# Side-chain variants of a nanobody against a DUF2288 protein

A tryptophan on a strand of the target, a DUF2288 domain-containing protein from Pseudomonadota, marked the site, where it met both CDR1 and CDR3 of a 119-residue nanobody (VHH). All structures, and all gains, losses or ties in binding, were computed rather than measured.

Target sequence: MEQPPNISAPGNTATDSYQALKTKLNKETAKINWQELQRHYASGAVIAVANGNDLIEVACQFSLDNKEAVEQWLTSGAMVKVDDQQAAQWFEQQATLWAVVVAPWVLVQEIVQPL

Starting nanobody: ELQLVESGGGLVQAGGSLTVSCAASGDLSSYYSMGWSRQAPGKERELVAEIMRSGPTDYADTVKGRFTISRDNAKNTLYLQMNSLKPEDTAMYYCAAQSPSGGGPSTHWGQGTQVTVSG

Predicted starting complex, target first:
Amino acid sequence: MEQPPNISAPGNTATDSYQALKTKLNKETAKINWQELQRHYASGAVIAVANGNDLIEVACQFSLDNKEAVEQWLTSGAMVKVDDQQAAQWFEQQATLWAVVVAPWVLVQEIVQPL
Amino acid sequence: ELQLVESGGGLVQAGGSLTVSCAASGDLSSYYSMGWSRQAPGKERELVAEIMRSGPTDYADTVKGRFTISRDNAKNTLYLQMNSLKPEDTAMYYCAAQSPSGGGPSTHWGQGTQVTVSG
Repeated sequence: MEQPPNISAPGNTATDSYQALKTKLNKETAKINWQELQRHYASGAVIAVANGNDLIEVACQFSLDNKEAVEQWLTSGAMVKVDDQQAAQWFEQQATLWAVVVAPWVLVQEIVQPL
Repeated sequence: ELQLVESGGGLVQAGGSLTVSCAASGDLSSYYSMGWSRQAPGKERELVAEIMRSGPTDYADTVKGRFTISRDNAKNTLYLQMNSLKPEDTAMYYCAAQSPSGGGPSTHWGQGTQVTVSG
């Protein structure tokens, strides 16, 4: 007789607890000047989310430790670790980015339509 | 989808005051910030004032001390009080709301309201 599988596995979506996580991470997301992220960049902790992808959904999946979604996004190029060329470019531009901390990572995204 | 509708623009003499308003059709509490930007003919759009959902405000240097942004969450309305107006303040004034959530553009814009300062 087969027992029901455990629930609450990473990757489940569309629940009240998921919406609460999404709301929490939305509230924790801020605009940050790139110069303020130099320590995190130096430690290799900054991940860029490409435009066209939902930063908050990515942050939620990071928080849930959804290794499949994260690997898929890294493979597709929807996410990349910030490299020296991008870092230098944002430093020169004094770029302001969306940023949210999902420890030990900082997820960032360019602001497509600034105010 | 969020709709932003500006009102209250018009013609005013230099040194005068004017309040522009922005009515929102949806809940503003999920937006990181709201703001006013302006665009004069032949110029780039520039941020004038921003108010974060947590309360802090920020202003362009050219308007500091003269303009005040405020928000009434019960009315879903954003305001810009403009005092000591100068001809250089003549522009189309746009309301905007900004959010990191994907599902549409990260910035929503109103249609704008014209402010013209004579004198």

Numbering is sequential along each chain and follows no antibody scheme. At the start, binder Y32, Q98 and P100 surrounded target W98, while binder E50 formed a salt bridge with target K31. Binder R53 hydrogen-bonded to the target helix at N26 and K27, and the framework residues L47 and W109 lay against target L115.

## Step 1: G104N

G104N, in CDR3, was expected to enhance affinity, and the variant became the incumbent, the best design so far. Glycine had made no stable contact, whereas asparagine rested against target N51 and V112. Binder S101, P105 and S106 also gained contacts with target I56, Q113 and W98, respectively, suggesting that the loop had settled more closely.

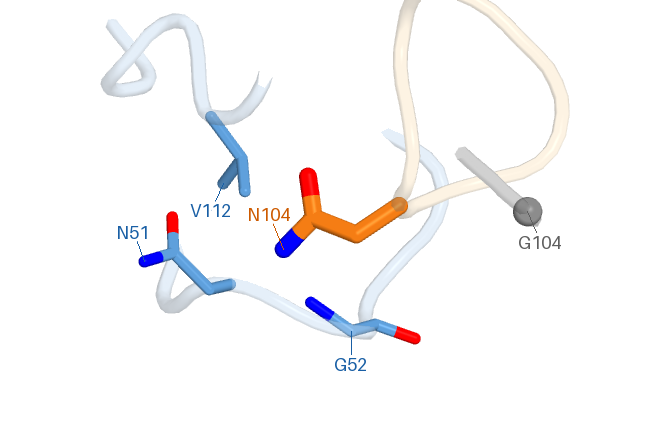
G104N near target N51, G52 and V112, with the old binder overlaid on the new pose, the old residue gray, the new one orange and the target's residues blue. Only one of the repeated predictions is pictured each time, with dashes for its possible hydrogen bonds; a bond that most other predictions lack is treated as absent in the text.

## Step 2: S30D

S30D, in CDR1, left predicted affinity essentially unchanged and was not kept. Both residues hydrogen-bonded to target N26 through their backbone, which requires no particular side chain. Elsewhere, binder R53 lost its bond to the backbone of target K27.

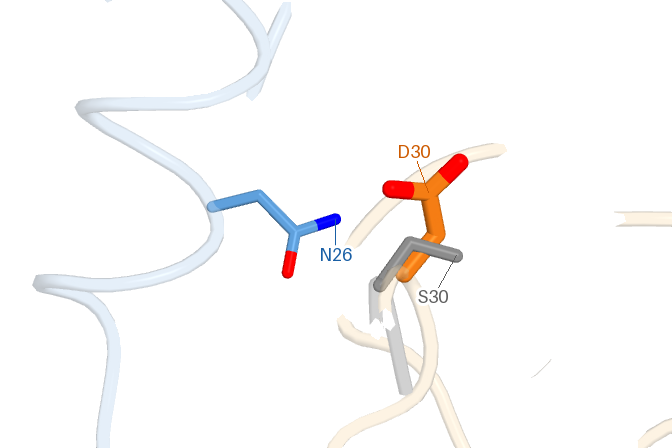
S30D beside target N26.

## Step 3: P56I and T107V

Together, P56I in CDR2 and T107V in CDR3 were expected to enhance affinity, and both were carried forward. Binder position 56 had no persistent target contact before or after. V107, similar in shape to threonine but nonpolar, stayed against target Q113 and hydrogen-bonded to it through the binder's backbone. Binder S106 lost hold of target W98, and binder R53 lost its backbone partner at target K27. The contacts did not explain the gain, and neither edit was tested alone.

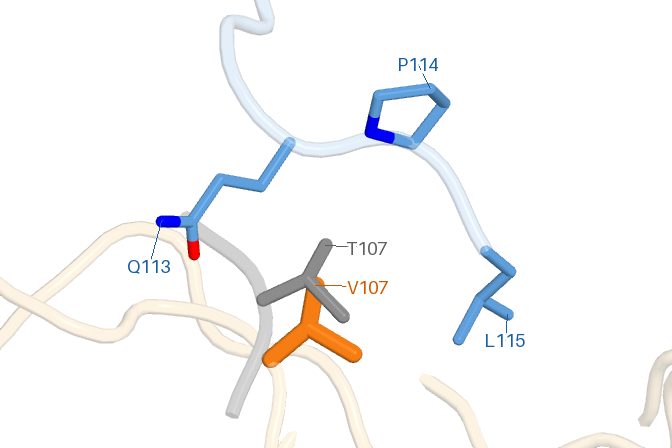
T107V with target Q113, P114 and L115.

## Step 4: S30D

On the new incumbent, S30D was expected to enhance affinity and was retained. The backbone bond to target N26 again persisted, and no contact was added. Longer-range electrostatics may have contributed, although the tie in step 2 suggests that any benefit depended on the rest of the binder.

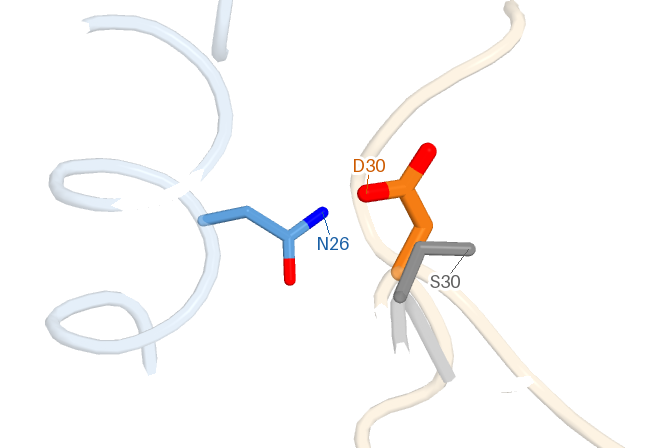
S30D next to target N26.

## Step 5: R53S

A large reduction in affinity was predicted for R53S, in CDR2, so the incumbent stood. Arginine had hydrogen-bonded to target N26 and to the backbone of N26 and T29, while lying along K27. Serine only grazed these residues, probably because it was too short to reach the same acceptors. Binder D30 and Y32 also lost contacts, and new packing by binder E50, M52 and V107 did not compensate.

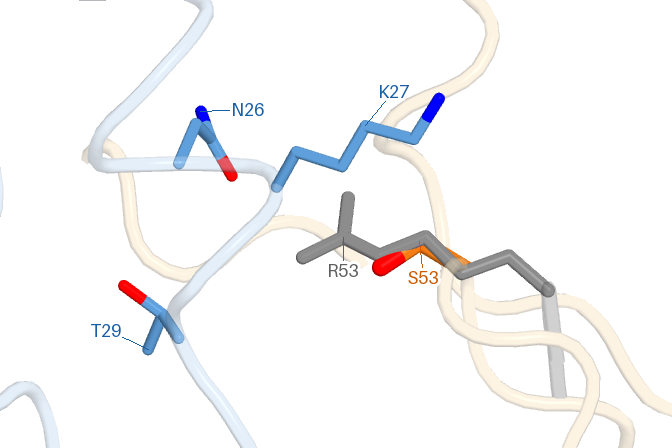
R53S with target N26, K27 and T29.

## Step 6: D30S and S101T

Pairing D30S with the CDR3 edit S101T was expected to reduce affinity sharply, and both were dropped. Binder S30 kept the backbone bond to target N26, while T101 remained against target I56 and added a hydrogen bond to target D54. These contacts gave no reason for the decline, which could have come from either edit or both.

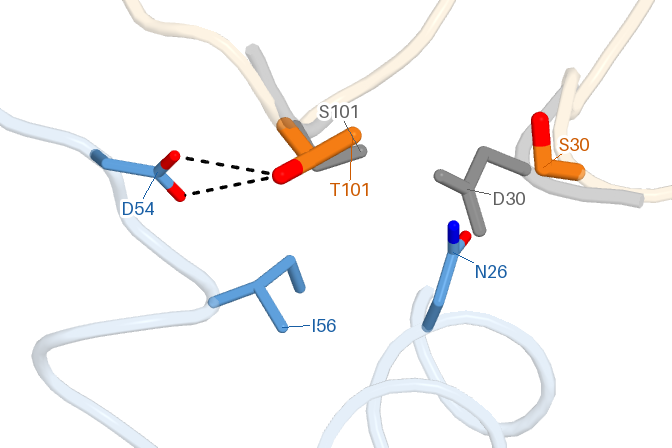
S101T and D30S with target N26, D54 and I56.

## Step 7: S106F

S106F, in CDR3, reduced predicted affinity and was set aside. Like serine, phenylalanine only brushed target Q113. The edit may have exposed a large nonpolar ring without giving it a surface to cover.

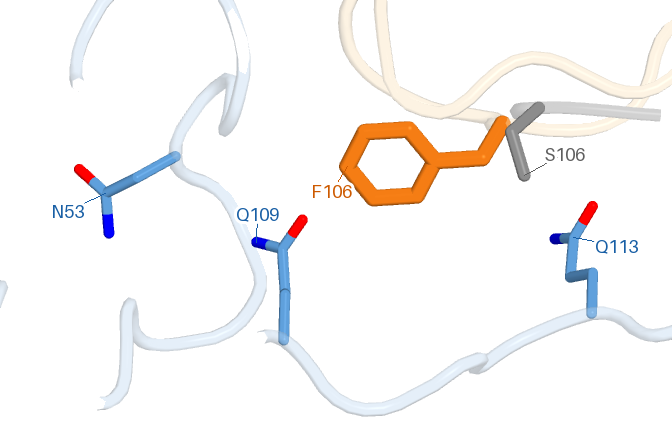
S106F near target N53, Q109 and Q113.

## Step 8: P100I

The CDR3 edit P100I was expected to reduce affinity greatly, leaving the incumbent in place. Proline had nestled among target T29, I56 and W98. The variant could not be placed reliably on the target, so its contacts were unknown. Proline's compact ring restricts the backbone and plausibly supplied both fit and loop shape.

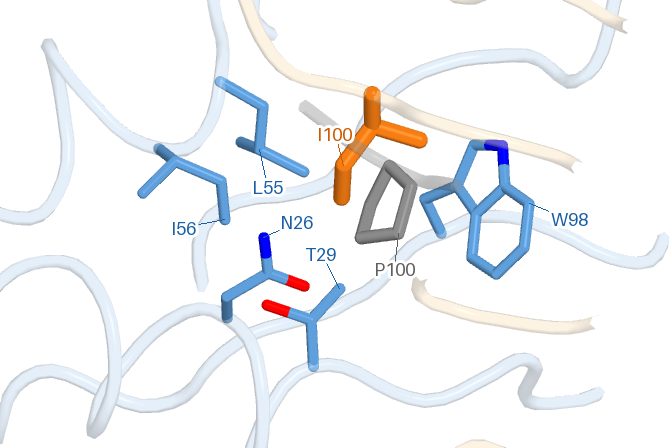
P100I with target N26, T29, L55, I56 and W98.

## Step 9: D30N

Reduced affinity was predicted for D30N, and aspartate stayed. The backbone bond to target N26 survived. Because asparagine is close to aspartate in size but neutral, the comparison pointed to a role for negative charge in this incumbent, although no salt bridge was seen at this position.

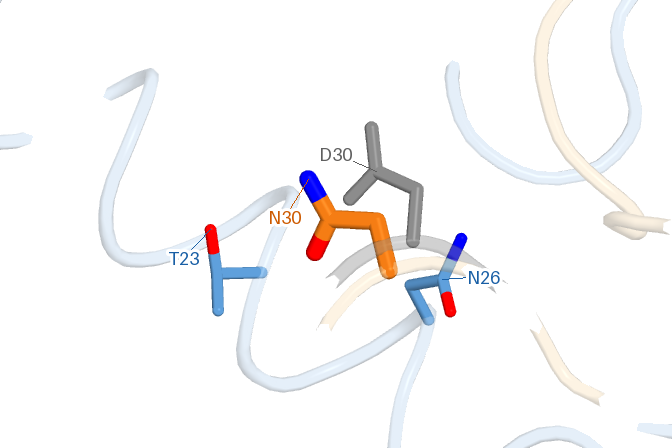
D30N beside target T23 and N26.

## Step 10: S99R

S99R, in CDR3, was expected to enhance affinity and entered the incumbent. Serine had made glancing contact with target N26 and W98, and arginine only skimmed W98. Binder S101 also lost its packing against target I56. The contacts left this improvement unexplained.

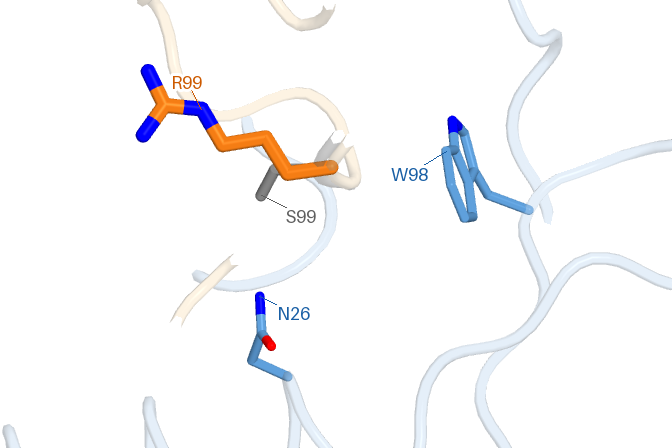
S99R with target N26 and W98.

## Step 11: D30Y

With D30Y, predicted affinity was greatly reduced, and the edit was discarded. Tyrosine kept the backbone bond and leaned against target N26, while binder R99 and S101 gained polar contacts around target D54 and L55. However, the salt bridge from binder E50 to target K31 disappeared, as did the contact of binder W109 with target L115. The bulky ring may have shifted the binder away from more valuable interactions, besides removing the charge.

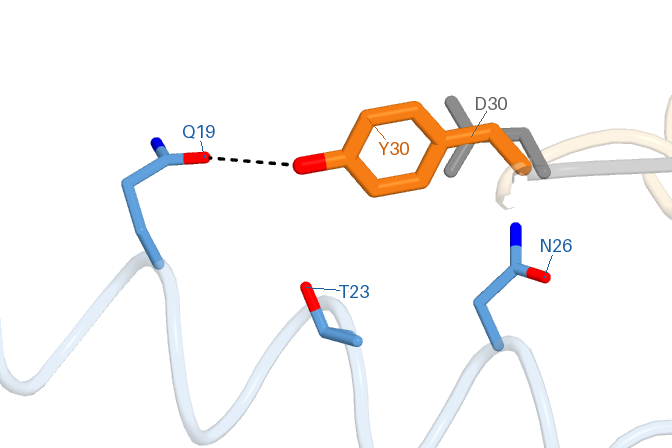
D30Y near target Q19, T23 and N26.

## Step 12: Y32N

Y32N, in CDR1, was expected to reduce affinity and was not adopted. Tyrosine had covered target A30, K31 and W98. Of these, asparagine retained only W98, and it formed hydrogen bonds to target N26 and the backbone of N26 and T29. Binder R53 lost its own bonds to that stretch of backbone, so the edit appeared to give up aromatic packing merely to exchange hydrogen-bond donors.

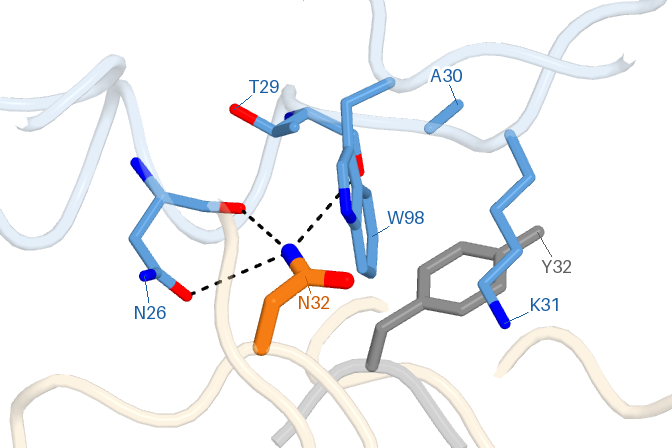
Y32N with target N26, T29, A30, K31 and W98.

## Step 13: A96V

For A96V, at the base of CDR3, the prediction was a steep reduction in affinity, and alanine was kept. Valine pressed against target L115, which alanine had scarcely reached, and binder V107 also met L115. Across the interface, binder D30 lost its bond to target N26, and R53 lost its bonds to the target backbone at N26 and T29. Extra bulk on one side may have tilted the binder away from the other.

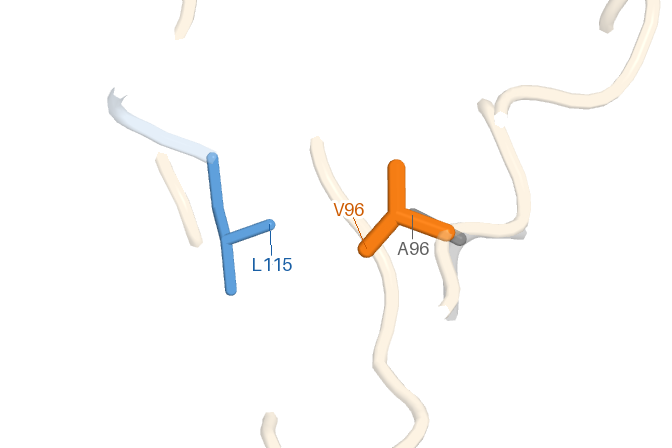
A96V beside target L115.

## Step 14: D30R and P105Y

D30R combined with P105Y in CDR3 was expected to reduce affinity strongly, so neither was carried forward. Binder R30 preserved the backbone bond to target N26, and Y105, like proline, hardly met target Q113. Binder R53 lost its bond to the backbone of target T29. A penalty for charge reversal would fit the other variants at position 30, but the effects of the edits could not be separated.

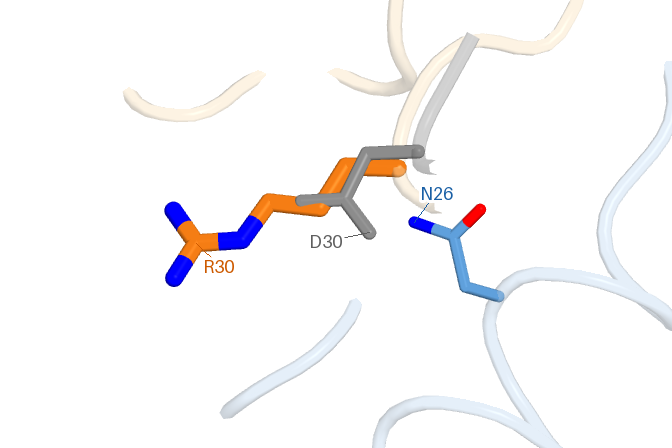
D30R beside target N26.

## Step 15: A97V

A97V, in CDR3, greatly reduced modelled affinity, and the incumbent remained. Neither residue made more than marginal contact with target L115. Binder Y32, however, moved from target A30 and K31 toward N26 and T29. Binder R53 lost its bond to the backbone of target N26, while binder S29 gained a bond to that residue. The branched side chain probably acted indirectly, by disturbing neighbouring loops.

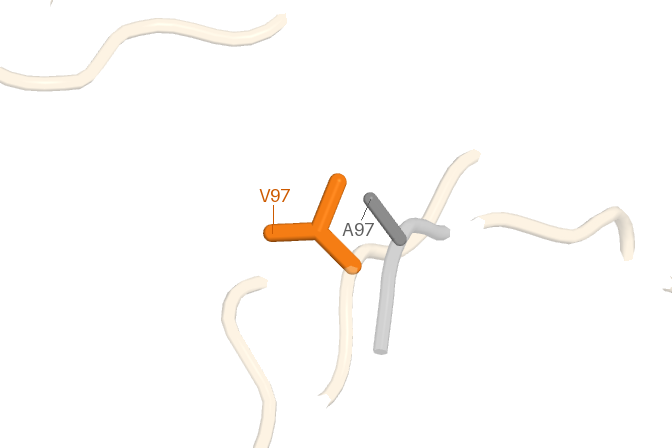
A97V, with no target residue near enough to be drawn.

## Step 16: Q98Y

Q98Y, in CDR3, was expected to reduce affinity severely and was rejected. Glutamine had hydrogen-bonded to target K31 and the backbone of Q113 while touching W98 and L115. No dependable binding arrangement emerged for the variant. A rigid aromatic ring presumably could not reproduce the amide's donor and acceptor geometry in the same space.

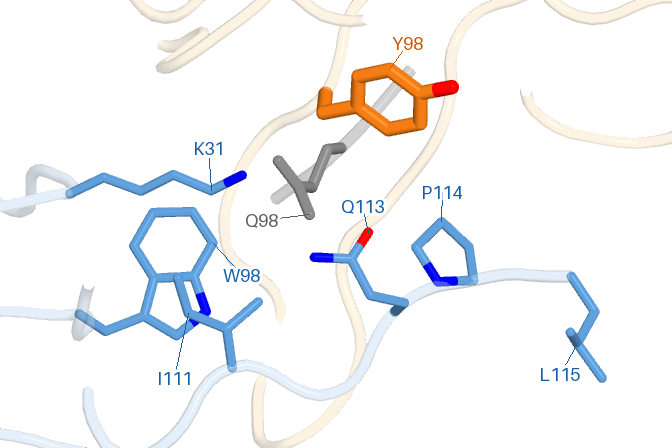
Q98Y with target K31, W98, I111, Q113, P114 and L115.

## Step 17: R53E

Much reduced affinity was predicted for R53E, and arginine was retained. Glutamate made no lasting target contact, forfeiting the interactions with target N26, K27 and T29. A carboxylate cannot donate hydrogen bonds to backbone carbonyls. Taken with R53S, this suggested a need for both reach and donor groups.

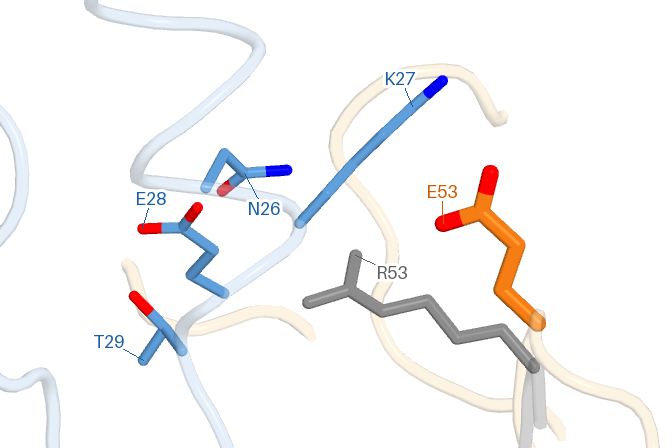
R53E with target N26, K27, E28 and T29.

## Final design: S30D, P56I, S99R, G104N and T107V

The incumbent from step 10 was the best design overall. Its edits together were expected to enhance affinity greatly over the start, and its interface was predicted with confidence. In this complex, binder S106 hydrogen-bonded to target Q113, and binder N104 was no longer among the main contacts.

Final nanobody: ELQLVESGGGLVQAGGSLTVSCAASGDLSDYYSMGWSRQAPGKERELVAEIMRSGITDYADTVKGRFTISRDNAKNTLYLQMNSLKPEDTAMYYCAAQRPSGGNPSVHWGQGTQVTVSG

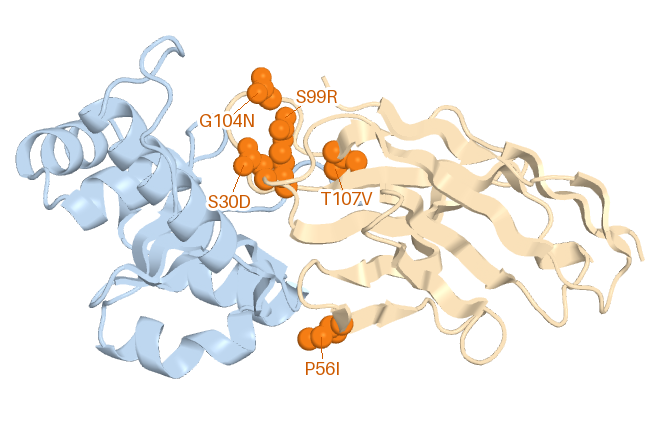
The whole final complex, with the target pale blue, the binder pale orange and the side chains that differ from the start shown as orange spheres.

## What the target wants from a binder

Around target W98, the predictions favored an aromatic ring at binder position 32, a glutamine at 98 linking target K31 to Q113, and a proline at 100. At binder position 53 they favored arginine, a long donor able to reach the target backbone at N26 and T29. Binder E50 paired with target K31, and binder L47 and W109 offered nonpolar surfaces to target L115, although these positions were never varied.

At the binder's periphery, the predictions favored aspartate at 30 in the later backgrounds, arginine at 99, asparagine at 104, and I56 with V107 as a pair. They disfavored valine in place of the small alanines at 96 and 97, aromatic rings at 30, 98 or 106, and a short or acidic side chain at 53. Variants that gained local contacts while losing the E50 salt bridge or R53's hold on the N26 backbone were consistently predicted to bind more weakly.